Client: Which surface of the target does this binder cover? It is a 65-residue minibinder against an RNA polymerase sigma-70 factor from Sphingobacteriaceae.

The target sequence is MIAKSSYSDQELIAFLKADQAFAFNEIYDRYWKTLFGISYNRLKDIQAAEDVVHDVLLSIWNNRDRLEIINLKAYLATATKYMILRKLRKEQHQMSYLQDLKGVPEAESASLEDRLHYKNILLMLEEEIDCLPEKCKLVFKYSRTENLSIKEIADKLEISSSTVENHLNKALGRLRLVLKHANTTLFSFFL

The starting design is MDSAEFIFRLLLALVEEAIPGFPPDDREDAIDILTDEFRRNPDNPEEVLSLIFFFLDDDDDDDDR

Predicted starting complex, target first:
């Protein structure tokens, strides 16, 4: 018999790790609607959205012994977004295969407004990146394109490791500012 | 190296910061999905950018620290 009680998320995770099925049901009831909203807002398909939510919630049950969750809601939301990416890739492969067999022209379909919006964001990113010092761009290239460690980059460029870290943080910091501005513009678009 | 790939690599670095709690295989799969989408259409990265924005959207997931 399960009394109607308000366990914390951390208590539910502990019960889940102890193989208590009621904790899974409580997590499901607590978060299903939120995760469905995230999924449906992107997928616009009720069955696909339900499948994503079920897969996310089943994954926390199946991996319960390995979970290191500090914020359950944030974890589930991010996992939902990842499952949506996987589903979109799978559907894209299936659609491309069918189009090749049938010779159907693709008609589509990102709206003109969406294309112009993301094109403007790309122009903003390009301008900010052009303003980065050349050493900052070079450090980032070695780190992310050639996978050199901070130590290897420091040796290669004859600078300190802390200087390498400062260059990497500068590049990411500028990118965060552009994305934060773009989010503000996106929300203001419908005023 | 062209500027579009440089920008994409910067955006991937932000995505990697957003998924530190994921299992390692799922972290790599998320990055592979975005990289495959970029390579499908590198001259017009609007779709990959919209996926990155969707993934990094803060309005329902950003309280883990």
């Amino acid at each position: 018999m399960i009394a109607k009680s308000s366990y914390s998320d951390q208590e539910l995770i502990a019960f889940l790790k102890a193989d208590q099925a009621f904790a899974f049901n409580e997590i499901y009831d607590r978060y299903w609607k939120t995760l469905f909203g995230i999924s449906y807002n992107r997928l616009k398909d009720i069955q696909a959205a339900e499948d994503v939510v079920h897969d996310v919630l089943l994954s926390i049950w199946n991996n319960r012994d390995r979970l290191e969750i500090i914020n359950l809601k944030a974890y589930l939301a991010t996992a939902t977004k990842y499952m949506i990416l996987r589903k979109l890739r799978k559907e894209q492969h299936q659609m491309s295969y069918l189009q090749d067999l049938k010779g159907v022209p693709e008609a589509e379909s990102a709206s003109l407004e969406d294309r112009l919006h993301y094109k403007n964001i790309l122009l903003m990113l390009e301008e900010e990146i052009d303003c980065l010092p050349e050493k900052c761009k070079l450090v980032f290239k070695y780190s992310r394109t050639e996978n050199l460690s901070i130590k290897e980059i420091a040796d290669k460029l004859e600078i300190s490791s802390s200087t390498v870290e400062n260059h990497l943080n500068k590049a990411l910091g500028r990118l965060r500012l552009v994305l934060k501005h773009a989010n503000t513009t996106l929300f203001s678009f419908f005023l | 190296m062209d500027s579009a790939e440089f920008i994409f690599r910067l955006l991937l670095a932000l995505v990697e910061e957003a998924i530190p709690g994921f299992p390692p295989d799922d972290r790599e799969d998320a990055i592979d999905i975005l990289t495959d989408e970029f390579r499908r259409n590198p001259d017009n990265p609007e779709e990959v950018l919209s996926l990155i924005f969707f993934f990094l959207d803060d309005d329902d997931d950003d309280d883990d620290r």

Consultant: A mostly helical surface, mixing hydrophobic patches with basic side chains. The binder's first helix lies against target Ile129, Phe140 and Leu175, its second against Tyr82 and Leu85, and its third against Lys81, Leu85 and Tyr118. All structures and outcomes here are computed predictions, unverified by measurement.

Client: Does the Arg40Ile variant retain, exceed or fall short of the starting design's binding?

Consultant: It is predicted to fall short. Arg40, in the binder's second helix, rests against target Gln92; with isoleucine, no reliable bound arrangement emerges. A long polar side chain probably suits that polar neighbour better.

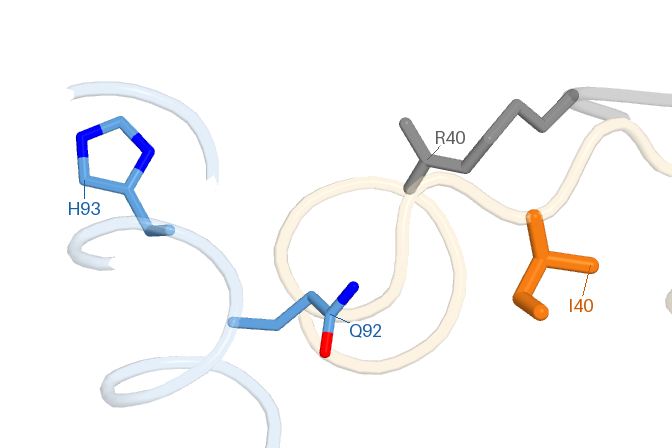
Arg40Ile near target Gln92 and His93, with the old side chain gray, the new one orange and target residues blue. Dashes in these pictures mark polar contacts in a single prediction; the text counts only contacts that most of the models share.

Client: Do Glu17Ala and Glu46Asp together make a better binder?

Consultant: No, a worse one is predicted, with no dependable placement. Originally, binder Glu17 forms a salt bridge with target Arg176, and binder Glu46 lies against target Tyr118. Losing the first's charge or the second's reach could be responsible.

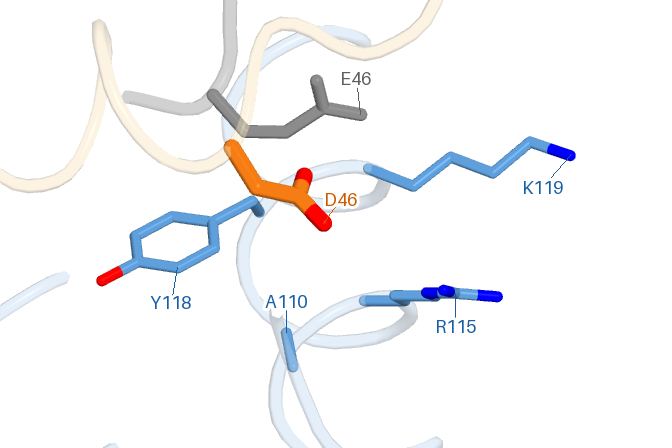
Glu46Asp near target Arg115, Tyr118 and Lys119.

Client: Were the binder to carry Phe22Gln, how would it fare?

Consultant: Likely worse than the start. Phe22, in a binder loop, nestles against target Thr78, Ala79 and Tyr82. With glutamine the docking becomes uncertain, suggesting that a polar amide cannot replace the ring's hydrophobic packing.

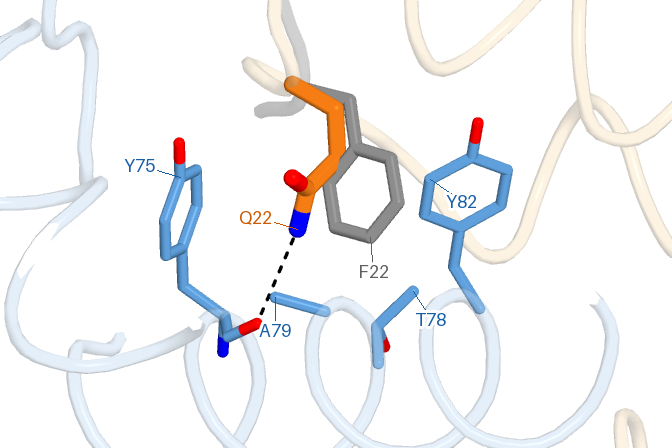
Phe22Gln beside target Tyr75, Thr78, Ala79 and Tyr82.

Client: Briefly: Asp64Glu and binding?

Consultant: No predicted effect. Position 64 is in the binder's acidic tail, where neither side chain keeps hold of the target.

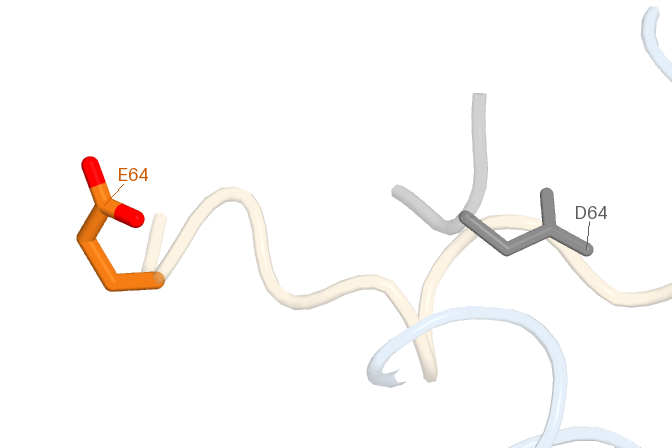
Asp64Glu, with the old binder overlaid on the new pose and no target residue close enough to draw.

Client: If the binder carried Asp64Ala, would binding get stronger?

Consultant: No, it is expected to stay about the same. Alanine makes no lasting contact either. Binder Glu37 gains a hydrogen bond to target Gln92 without evident benefit, and the start remains the best design so far.

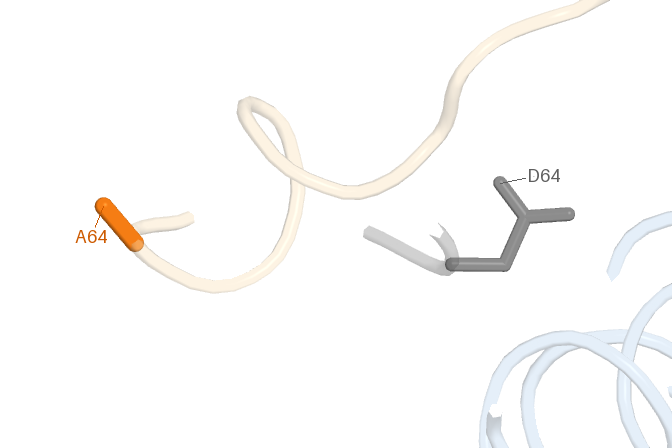
Asp64Ala, with the old binder overlaid on the new pose and no target residue within drawing range.

Client: Does Asp29Tyr match, beat or trail that design?

Consultant: It trails far behind in the predictions. Asp29, in the binder's second helix, hydrogen-bonds to target Tyr82 and pairs with Arg89. Tyrosine removes the charge and adds bulk, either of which may explain why no convincing complex forms.

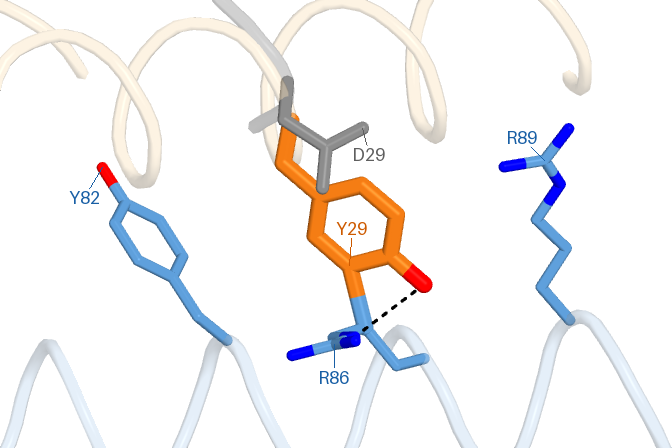
Asp29Tyr beside target Tyr82, Arg86 and Arg89.

Client: Does Ala30Val make this a better binder?

Consultant: Yes, it is predicted to. Both side chains touch target Tyr82 from the second helix, and valine's extra carbons may cover the ring more fully. Binder Ser50 loses its hydrogen bond to target Arg42, and binder Phe54 leaves target Ile38, but Val30 is carried forward.

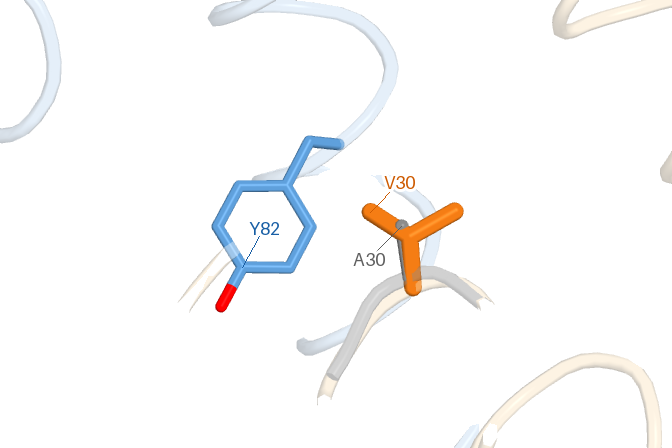
Ala30Val beside target Tyr82.

Client: With Phe54Trp added, how would it fare?

Consultant: Likely better than the best design so far, so this swap stays too. In the third helix, tryptophan keeps phenylalanine's contacts with target Arg42, Lys81, Ile84 and Leu85, and adds a backbone hydrogen bond to Lys81. The broader ring plausibly fits this patch better, including the carbon stems of its basic residues.

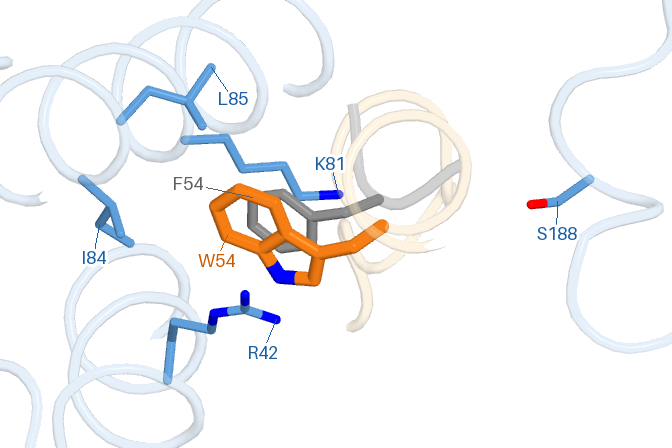
Phe54Trp among target Arg42, Lys81, Ile84 and Leu85.

Client: In brief: Pro23Leu with Phe53Leu?

Consultant: Predicted binding improves, and both are kept. In the binder loop, Pro23 only grazes the target, whereas Leu23 settles against target Asn63, Arg66 and Leu67. In the third helix, Leu53 keeps target Tyr118 and Ile121 while trading Leu179 and Leu186 for Leu122, which binder Ile7 releases. Longer reach in the loop or a better fit in the helix could explain it; neither swap appears alone.

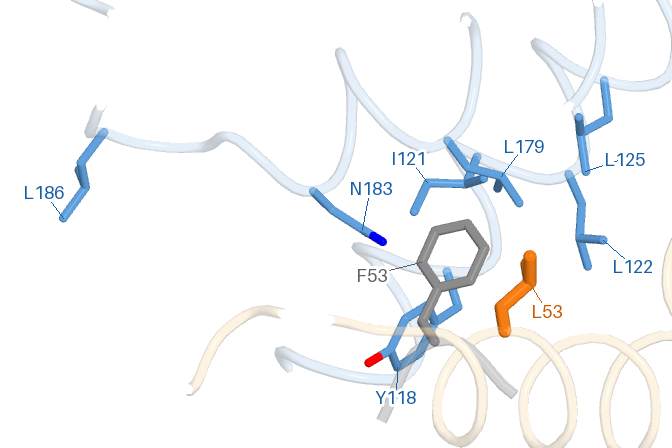
Phe53Leu among target Tyr118, Ile121, Leu122, Leu179 and Leu186.

Client: If it also carried Glu17Asp and Asp60Ser, would binding strengthen?

Consultant: No, modelled binding stays about the same, so neither is kept. The shorter acid at binder position 17 still bridges to target Arg176. Ser60 gives up the tail aspartate's contact with target Ile38, and binder Leu14 loses target Leu175, at no apparent net cost.

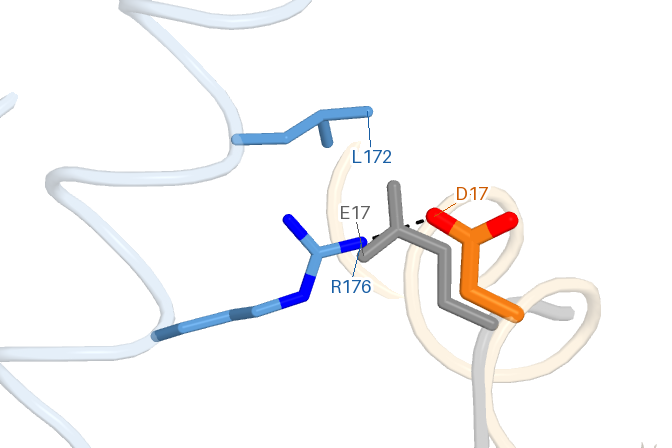
Glu17Asp beside target Leu172 and Arg176.

Client: Does a variant with Phe6Arg and Ile7His equal, exceed or fall short of the best design so far?

Consultant: It roughly equals its predicted binding and is not adopted. In the first helix, Phe6 lies against target Ile129, Lys137 and Phe140, and binder Ile7 against target Glu126 and Ile129. Arg6 instead forms a salt bridge with target Glu126, while His7 hydrogen-bonds to that glutamate and touches target Leu122. The binder shifts and other contacts rearrange, so polar gains may offset lost packing.

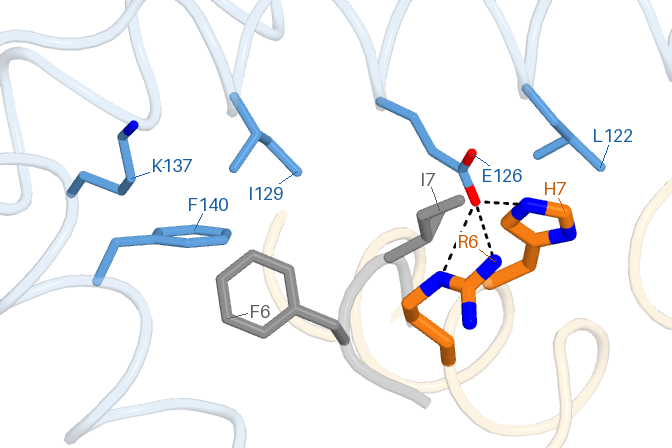
Phe6Arg and Ile7His near target Leu122, Glu126, Ile129, Lys137 and Phe140.

Client: Is it a better binder with Leu34Gly?

Consultant: No, it is predicted to be far worse. Binder Leu34 meets target Leu85; with glycine, the complex cannot be placed with confidence. Glycine removes the hydrophobic side chain and may also loosen the second helix.

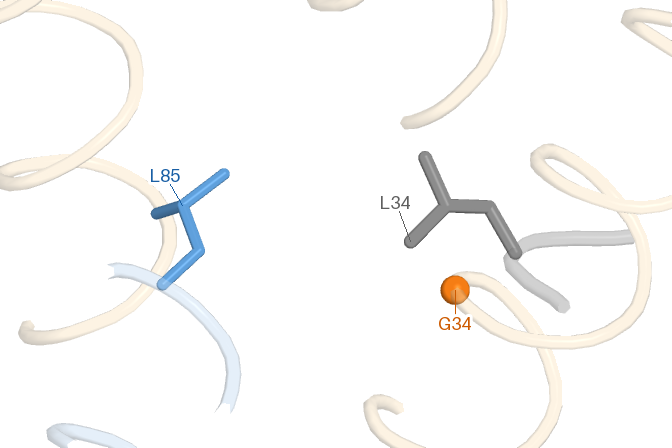
Leu34Gly beside target Leu85.

Client: How would an Asp61Trp variant fare?

Consultant: Likely on par with the best design so far. Neither residue engages the target consistently from the binder's tail, so a large ring seems to add nothing here.

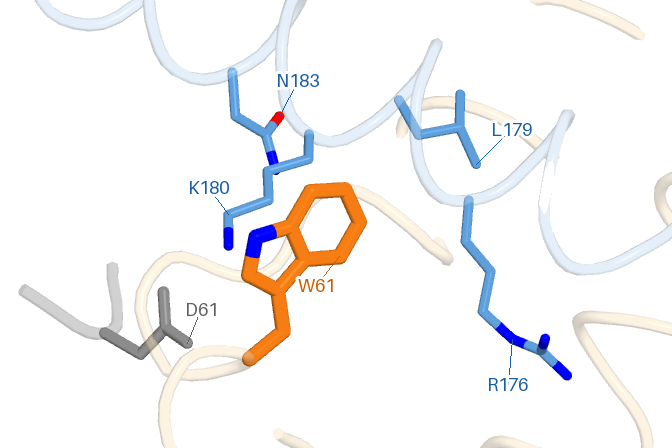
Asp61Trp near target Arg176, Leu179, Lys180 and Asn183, with the old binder overlaid on the new pose.

Client: Briefly: Glu47Lys and binding?

Consultant: No effect is expected, and Glu47 stays. From the third helix, glutamate merely brushes target Arg115, and lysine brushes target Gln92. Such marginal contact probably explains the tolerance of reversed charge.

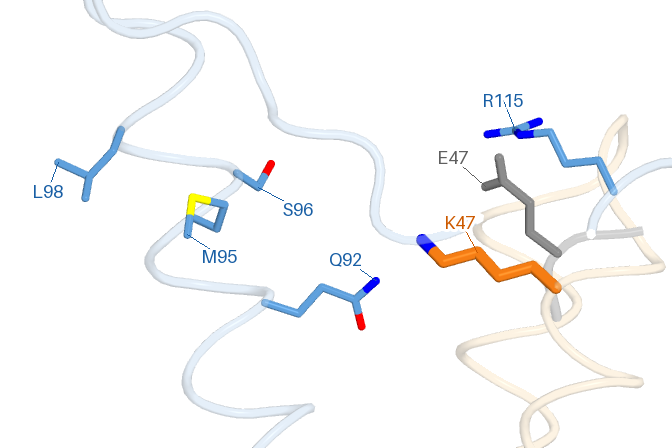
Glu47Lys near target Gln92, Met95 and Arg115.

Client: If the binder carried Trp54Gln, would its binding get stronger?

Consultant: No, predicted binding weakens greatly. In the best design so far, Trp54 spans target Arg42, Lys81, Ile84, Leu85 and Tyr118. Glutamine holds only Arg42, through packing and a backbone hydrogen bond. Binder Asp29 also loses its bridge to target Arg89, which now sits near the like charge of binder Arg40. The order of tryptophan, phenylalanine, then glutamine suggests that broad hydrophobic coverage matters here.

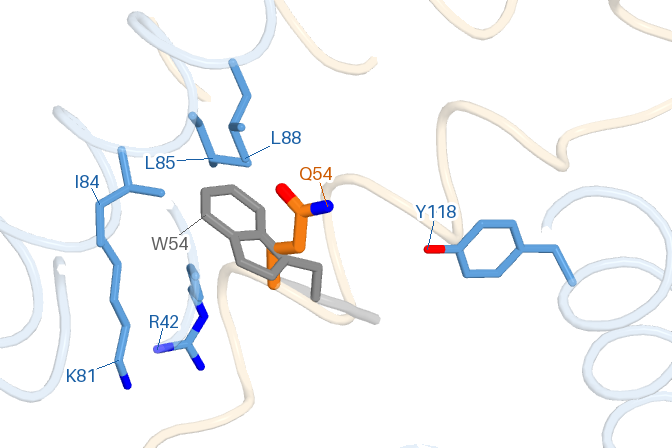
Trp54Gln among target Arg42, Lys81, Ile84, Leu85 and Tyr118.

Client: Which design is best overall?

Consultant: The one carrying Pro23Leu, Ala30Val, Phe53Leu and Phe54Trp. It is predicted to bind far better than the start, with a confidently modelled interface.

Its sequence is MDSAEFIFRLLLALVEEAIPGFLPDDREDVIDILTDEFRRNPDNPEEVLSLILWFLDDDDDDDDR

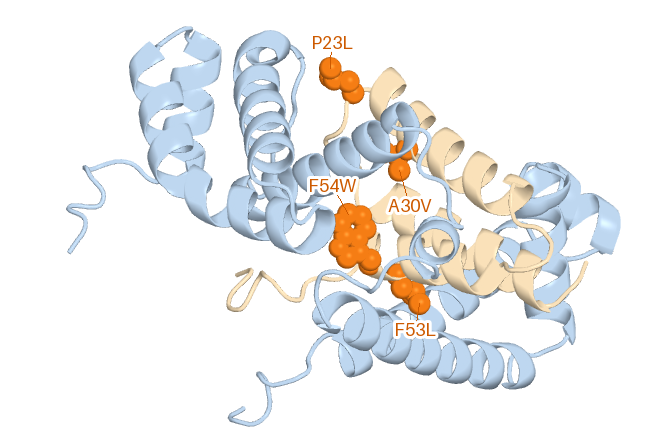
The final complex, with the target pale blue, the binder pale orange and side chains that differ from the start as orange spheres.

Client: What does this target want from a binder?

Consultant: The predictions favor hydrophobic coverage around target Lys81, Tyr82 and Leu85: on the binder, tryptophan at 54, phenylalanine at 22, valine at 30 and leucine at 34. Leucines at 23 and 53 are favored as a pair. Binder Asp29 suits target Tyr82 and Arg89, and an acid at binder position 17 complements target Arg176, though its own contribution is not isolated.

Binder positions 6 and 7 accept either the hydrophobic or the polar pair, while the swaps at 47, 61 and 64 offer nothing. The predictions argue against glutamine at 22 or 54, tyrosine at 29, glycine at 34, isoleucine at 40, and Glu17Ala combined with Glu46Asp.